# Designing an antibody Fv against CbpM

The target is the chaperone modulatory protein CbpM from Betaproteobacteria.

Target sequence: MSEHEIKTQFTLEELARLCAVEQEWVVHHVEEGLLIAAAGEPRFTVTTLVRARRIRQIERDYDAVPELAALVADLLEELDARRSHSR

Starting Fv, with heavy chain (HC) and light chain (LC) each numbered sequentially: VH: QVQLVQSGAEVKKPGASVKVSCRASGYNFTRFIYSWVRQAPGQGLEWMGWINPADGSTDYSQKLQGRVTMTTDTSTNTVYMELRTLQSDDTAVYYCARSPKTEDSSGAHGSLNVWGQGTTVTVSS VL: DVVMTQSPLSLPVTLGQPASISCRSSQSLVDSYGNNYLNWFQQGPGQSPRRLIYKASTRSSGVPDRFSGSGSGTDFTLKISRVEAEDVGVYYCMQSLQYPLTFGGGTKVEIK

The predicted pose of the binder on its target:
């Protein structure tokens, strides 16, 4: 892990590891449109990593179904954007 | 929960038009693209085209180009398909179906993972 | 357009026995990353289609594990390990590598 190599994209395996989930969890969330993936590796961006961790946390903390967790993540992303903009 | 609910059956005469609606619920409407697929009586499935509600872009099958128009209303999470100049061989069940978007827009990488209940359109004189 | 050919057209099966459906495409369905864009759908009597398998071998959520997909390139197979009464209907393969999306002609599965 070198400082010359700023990682901005992740494979499916890398994303799953960084979110502490099974690869099947990631695949399911992509198929339901809750996460966005490119057709080939590396499939995921830093923005998607942050979103995936947030969704996973909401699912675990509130026992939420994936669609509800993603809705909450959408709303939190909108609030973050407004706070940044209104400064 | 996640569902697509279509408008009711239609009976039309040759030369008329039909507009079928497909209302999405239980998920973020604009994160998917929507295809229309039809099935003539006793026949297989025929893809008609897709629409992306995020930007309104469409792609229609060459067979139907010029006769079909697809639109969306994001305020009601609804997709519309209008087929003009109807003929008897347009008699079919019309389905809407969604697919996930890919970030790579170079091909048809999504699969039709949720389908509406179908709308029967009968064209008879 | 990619032509999809299914066989058999009709498949009478005995409850509890295996069933196998073949699908062949007129061109390879594999992309440069090794993904096979072949999908399987089931349409029960009077119902809309339901996706069973995508990317040739991945089961959709909620699909029983008695359904499995295999194959690569141009030749694909759907297998049902032990047919149940609810498995009746017409099965379609579909390629989703390129537009227009194209379907096989269907295989009618029925209990004999």
């Amino acid at each position: 892990m070198s400082e010359h190599e700023i990682k901005t994209q992740f494979t499916l395996e890398e994303l799953a590891r960084l979110c502490a989930v099974e690869q099947e969890w990631v695949v399911h969330h992509v198929e339901e449109g809750l996460l966005i993936a490119a057709a080939g590796e590396p499939r995921f961006t830093v923005t998607t990593l942050v979103r995936a961790r947030r969704i996973r946390q909401i699912e675990r903390d509130y026992d939420a179904v994936p669609e509800l967790a993603a809705l909450v993540a959408d709303l939190l992303e909108e609030l973050d954007a407004r706070r940044s903009h209104s400064r | 929960q996640v569902q697509l609910v279509q408008s009711g059956a239609e009976v039309k005469k040759p030369g008329a038009s039909v507009k079928v609606s497909c209302r999405a619920s239980g998920y973020n409407f604009t994160r998917f693209i929507y295809s229309w697929v039809r099935q003539a009586p006793g026949q297989g499935l025929e893809w008609m085209g897709w629409i992306n509600p995020a930007d309104g872009s469409t792609d229609y099958s060459q067979k139907l180009q010029g006769r079909v128009t697809m639109t969306t209303d994001t305020s009601t999470n609804t997709v519309y398909m209008e087929l003009r100049t109807l003929q008897s061989d347009d008699t079919a069940v019309y389905y809407c179906a969604r697919s996930p978007k890919t970030e790579d827009s170079s091909g048809a990488h999504g699969s039709l993972n949720v389908w509406g209940q179908g709308t029967t359109v009968t064209v008879s004189s | 357009d990619v032509v999809m050919t299914q066989s058999p057209l009709s498949l009478p099966v005995t409850l509890g026995q295996p069933a196998s459906i073949s699908c062949r495409s007129s061109q390879s369905l594999v992309d440069s990353y090794g993904n096979n864009y072949l999908n399987w759908f089931q349409q029960g009597p009077g119902q809309s289609p339901r996706r069973l398998i995508y990317k040739a071998s991945t089961r959709s959520s909620g699909v029983p594990d008695r359904f499995s997909g295999s194959g690569s390139g141009t030749d694909f197979t759907l297998k049902i390990s032990r047919v149940e009464a609810e498995d009746v209907g017409v099965y379609y393969c579909m390629q989703s590598l390129q537009y227009p999306l194209t379907f096989g002609g269907g295989t009618k599965v029925e209990i004999k």

All complexes here are computer models, and the binding outcomes drawn from them are predictions, not measurements.

## The CDR1 loops

What does LC Y37K do in CDR-L1?

Prediction: The candidate ranks worse than the starting design. The tyrosine has no steady contact with the target, and the lysine version cannot be placed reliably, so the contacts do not explain the loss.

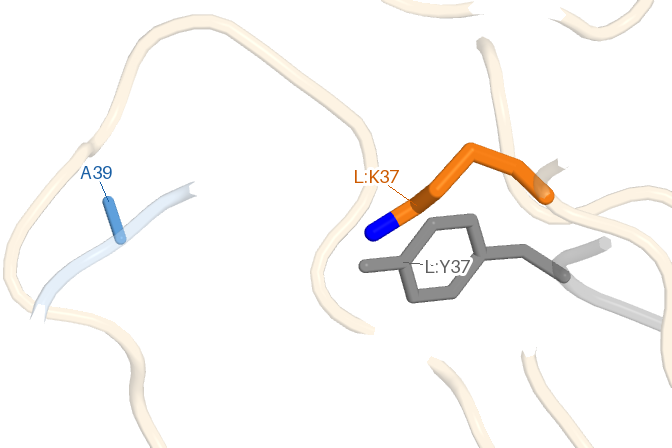
LC Y37K near target A39, with the old side chain in gray, the new one in orange and the target in blue. These views use one predicted model apiece and draw its polar contacts as dashes; the discussion ignores those that don't recur across predictions.

How does HC R31N fare in CDR-H1?

Prediction: It ranks about level with the start and is not kept. Arginine rests against target G33 and forms a salt bridge with D74, but also lies near the target's positive R51. Asparagine instead hydrogen-bonds to the G33 backbone, while HC N113 gains a hydrogen bond to target E31. These bonds and the relief from repulsion may offset the lost bridge.

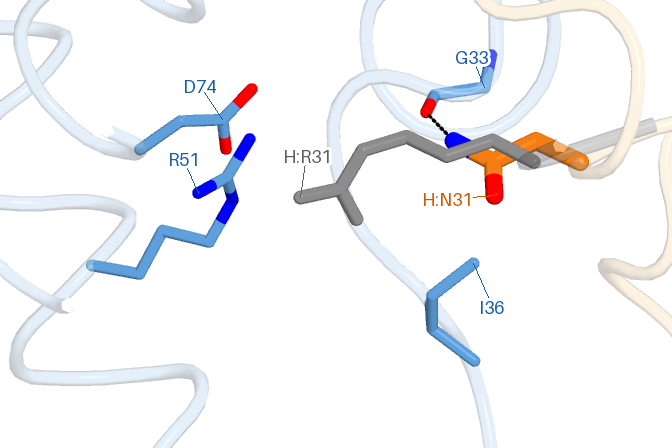
HC R31N with target G33, I36, R51 and D74.

## CDR-H3 around target E31

What happens when HC P100V and HC N113E are combined?

Prediction: The pair is inferior by the score. Originally the proline sits against target E31 and the asparagine hydrogen-bonds to its backbone. Neither replacement has a dependable position in the model. A glutamate might be repelled by target E31 and E32, but either mutation could be responsible.

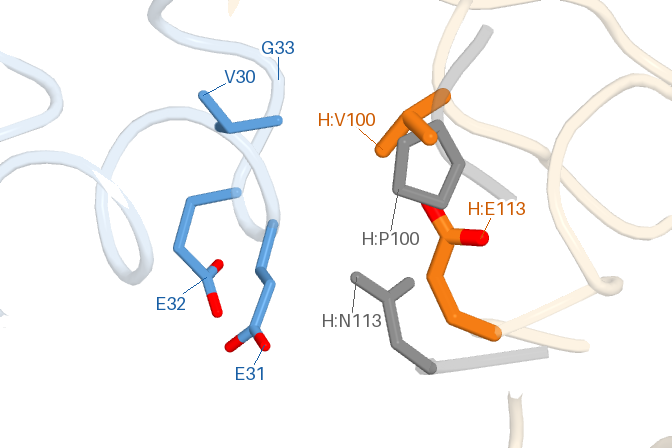
HC P100V and HC N113E beside target V30, E31, E32 and G33.

What about HC N113H alone?

Prediction: A weaker binder is expected. Histidine can donate a hydrogen bond, but its ring may not reproduce asparagine's approach to the backbone of target E31. Its own contacts remain uncertain.

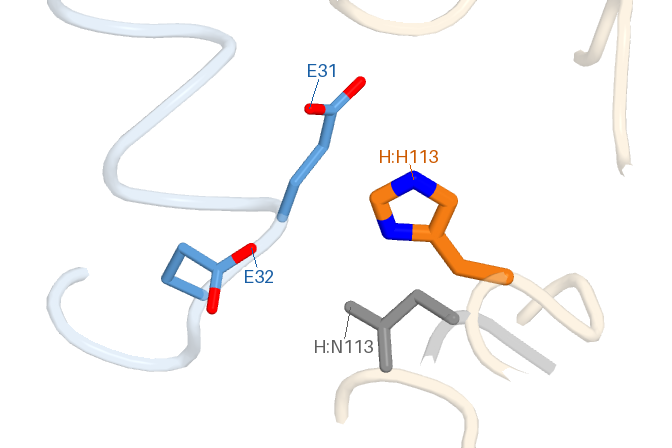
HC N113H beside target E31 and E32.

How does the nonpolar substitution HC N113V compare?

Prediction: It ranks worse than the start. The model gives no trustworthy placement for valine, whose side chain cannot form hydrogen bonds. Together with the histidine result, this suggests that the site by target E31 suits a compact, polar amide.

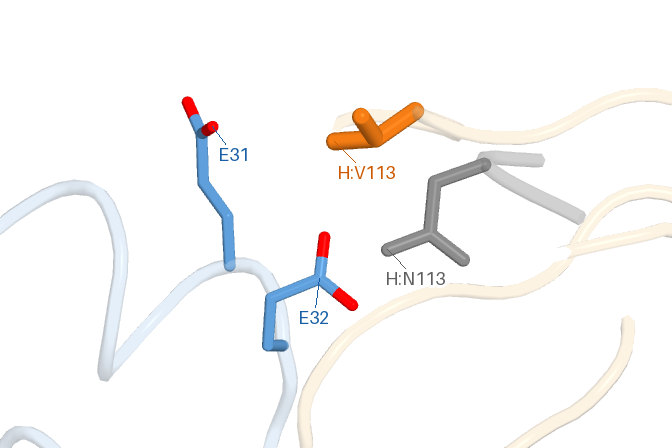
HC N113V with target E31 and E32.

What follows from pairing HC N113R with LC Y33Q in CDR-L1?

Prediction: This candidate is expected to bind more weakly, so the start remains the best design so far. It replaces both the asparagine bonded to target E31 and the ring lying against target A39 and G40, and the new contacts are unresolved. Arginine's charge might seem suited to E31, but its effect cannot be separated from the LC mutation.

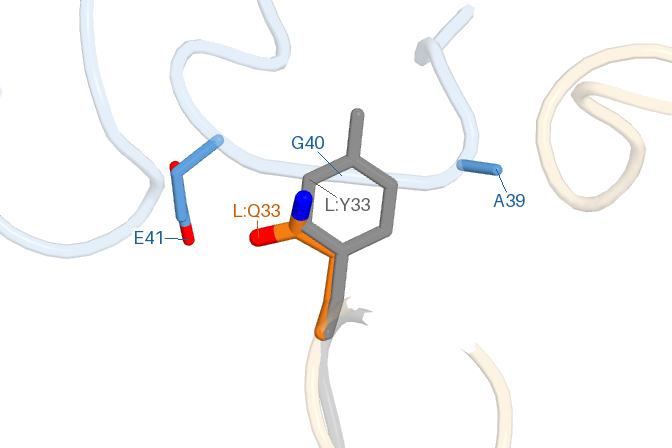
LC Y33Q, laid onto the earlier design's pose, with target A39, G40 and E41.

## Target D74, E31 and the loop around A39

What do HC N28T in CDR-H1 and HC E103M in CDR-H3 do together?

Prediction: The candidate is superior by the score and becomes the best design so far, so both mutations carry forward. HC N28 only grazes target D74, whereas threonine hydrogen-bonds to it. Methionine retains glutamate's packing with target I36 and A38, adds A37 and T45, and makes a backbone-to-backbone hydrogen bond with A37. A flexible, nonpolar chain plausibly suits this largely hydrophobic stretch, although neither mutation is tested alone.

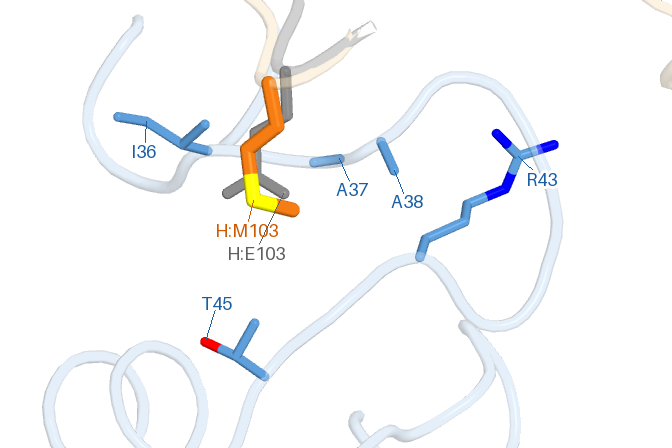
HC E103M with target I36, A37, A38, R43 and T45.

How does LC N35H in CDR-L1 affect this design?

Prediction: It ranks worse. Asparagine hydrogen-bonds to the backbone of target A39, while histidine's position is unclear. The larger ring may not fit the distance and angle that this bond requires.

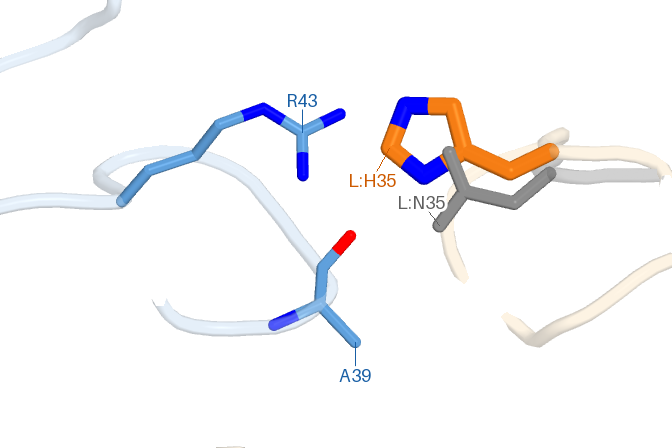
LC N35H, overlaid on the earlier design's pose, near target A39 and R43.

What is the effect of HC P100E in CDR-H3?

Prediction: A far weaker binder is expected. Proline nestles against target E31, and no reliable arrangement emerges for glutamate. Like charges may repel here, and losing proline's rigid ring could also loosen the loop, a cost the earlier valine would share.

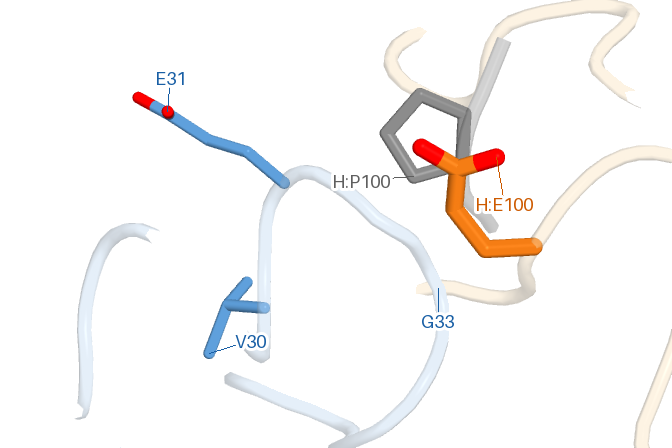
HC P100E beside target V30, E31 and G33.

Where does LC Y33T rank?

Prediction: By the score, it is inferior to the best design so far. Tyrosine offers a broad face to target A39 and G40, small residues that leave the backbone accessible. Threonine is probably too short to cover that surface, though its contacts cannot be established.

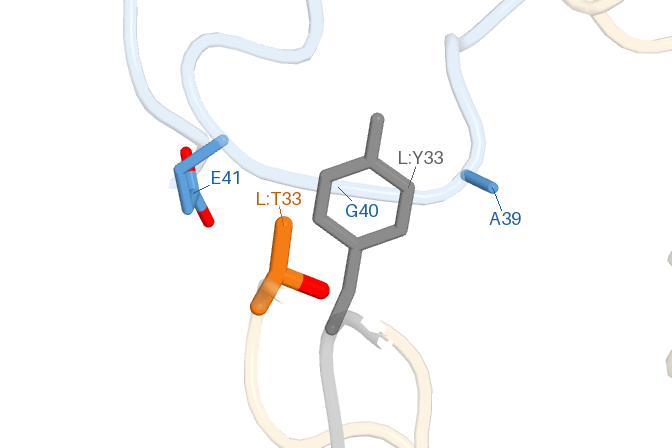
LC Y33T with target A39, G40 and E41.

What happens with HC M103R in CDR-H3?

Prediction: The ranking is essentially unchanged, and methionine stays. Arginine preserves the backbone bond with target A37 and the packing against A38 and T45, and adds a hydrogen bond to the target's R43 backbone. It gives up packing with target I36 and A37, while HC D104 loses its contact with target A39. These gains and losses seem to balance.

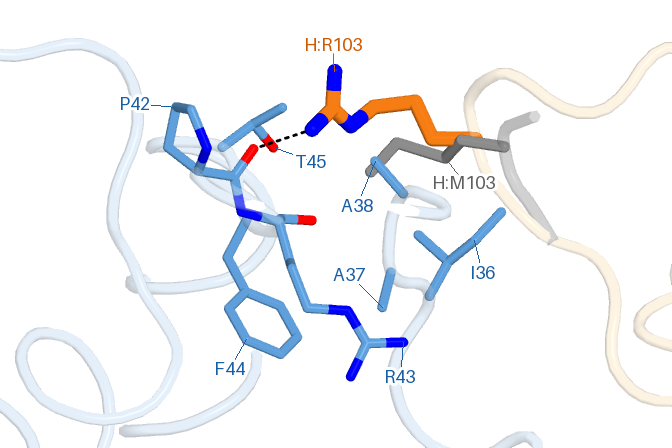
HC M103R among target I36, A37, A38, R43 and T45.

## CDR-H1 at target E32 and G33

What does HC F32L change?

Prediction: The candidate ranks far better and is carried forward as the best design so far. Phenylalanine presses against target E32 and G33, whereas leucine only brushes them and E31. The new contacts appear elsewhere: HC Y27 now lies against target L71 and D74 and hydrogen-bonds to D74, although LC Y54 loses its packing with target E31. The smaller side chain may let CDR-H1 settle against the helix bearing L71 and D74.

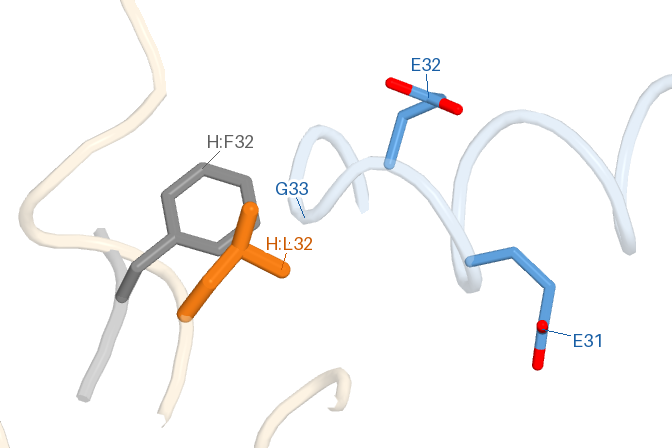
HC F32L beside target E31, E32 and G33.

## CDR-H3 and CDR-L1 along target E31 to R43

How does HC K101W fare in CDR-H3?

Prediction: It is far inferior by the score. Lysine makes only glancing contact with target I36 and A37. Tryptophan packs against I36, but HC M103 loses contact with target T45. That exchange hardly explains so large a drop; the added bulk or lost charge may disturb the loop.

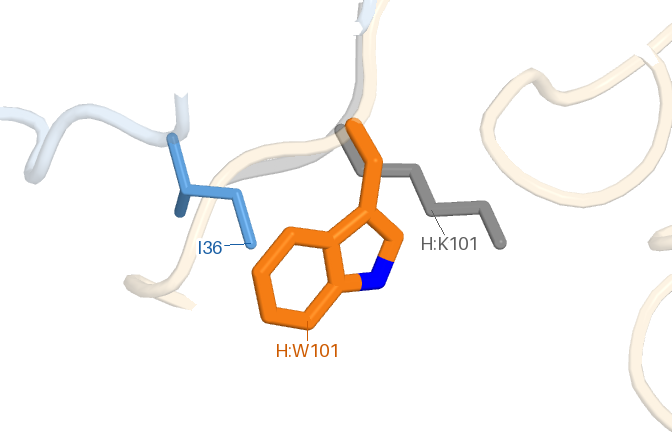
HC K101W next to target I36.

What does LC Y33N do?

Prediction: The candidate is expected to be a weaker binder. In the best design so far, tyrosine rests on target G40. Asparagine merely skims target E41 and R43, and a new contact between HC P100 and target V30 apparently does not compensate. As with threonine, the missing ring is a likely cause.

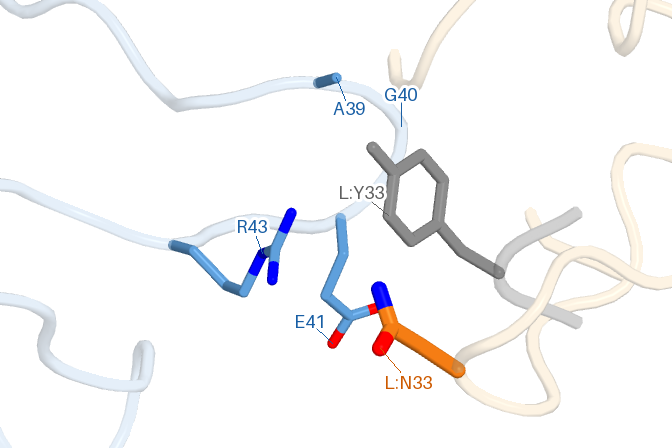
LC Y33N with target A39, G40, E41 and R43.

What comes of combining HC P100T and LC Y33L?

Prediction: Together they rank far worse. The proline against target E31 and the tyrosine against target G40 are both replaced, and neither newcomer can be positioned with confidence. The result fits a preference for both original rings, but does not show each mutation's share.

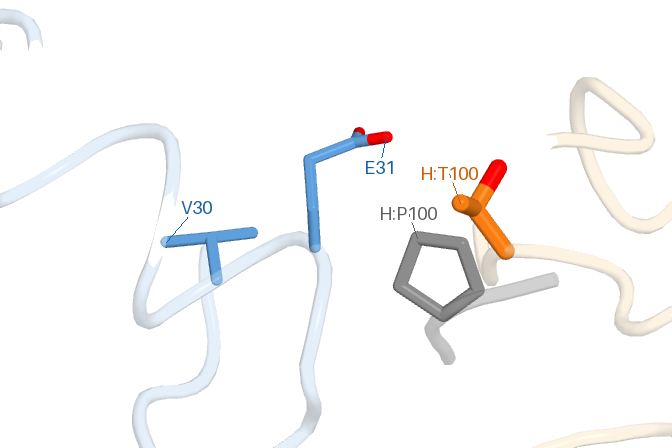
HC P100T, superimposed on the earlier design's pose, near target V30 and E31.

What is the effect of HC T102E in CDR-H3?

Prediction: A stronger binder is expected, and the mutation is kept. Threonine scarcely reaches target I36 and A37, while glutamate lies against A39 and forms a salt bridge with target R43. HC M103 also gains a backbone-to-backbone hydrogen bond with target A39, though it loses its packing with T45. The charge pair probably helps hold the two loops together.

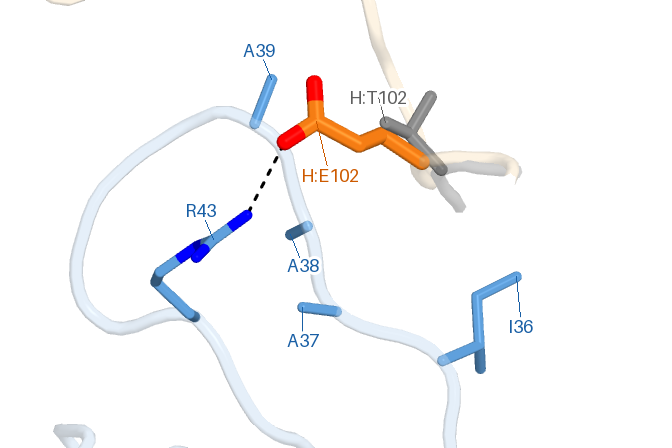
HC T102E with target I36, A37, A38, A39 and R43.

## The whole interface

The best design overall carries HC N28T, F32L, T102E and E103M. It ranks far better than the start, and its interface is predicted with moderate confidence.

Final sequence: VH: QVQLVQSGAEVKKPGASVKVSCRASGYTFTRLIYSWVRQAPGQGLEWMGWINPADGSTDYSQKLQGRVTMTTDTSTNTVYMELRTLQSDDTAVYYCARSPKEMDSSGAHGSLNVWGQGTTVTVSS VL: DVVMTQSPLSLPVTLGQPASISCRSSQSLVDSYGNNYLNWFQQGPGQSPRRLIYKASTRSSGVPDRFSGSGSGTDFTLKISRVEAEDVGVYYCMQSLQYPLTFGGGTKVEIK

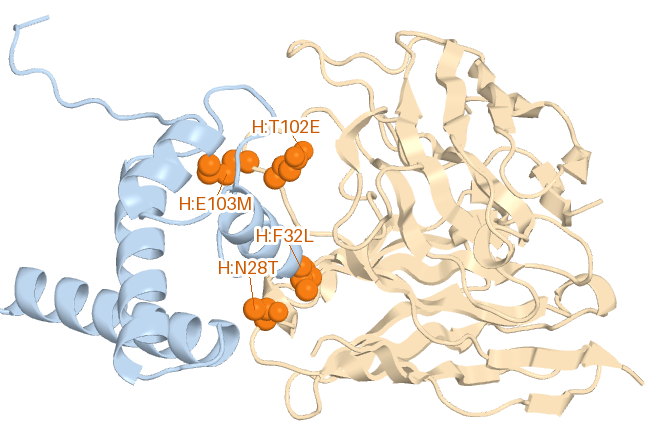
The final complex, with the target in pale blue, the binder in pale orange and side chains that differ from the start as orange spheres.

Around the target's acidic E31 and E32, the predictions favor positive partners and a precise fit. LC R51 forms a salt bridge with E31 and HC R98 with E32, supported by proline at HC 100 and asparagine at HC 113.

In CDR-H1, they favor leucine over phenylalanine at HC 32, with HC Y27 covering target A70, L71 and D74. In the final model, HC T28 hydrogen-bonds to the backbone of target E32 instead of to D74. HC R31 bridges to D74, although asparagine ranks similarly in the starting design.

Along the target loop, they favor glutamate at HC 102 for target R43 and a long, flexible side chain at HC 103, where methionine and arginine rank alike. Tyrosine at LC 33 covers target A39 and G40, and asparagine at LC 35 bonds to the A39 backbone.

The predictions argue against an acid at HC 100, tryptophan at HC 101, lysine at LC 37, small polar residues at LC 33, and the tested replacements for the asparagines at HC 113 and LC 35.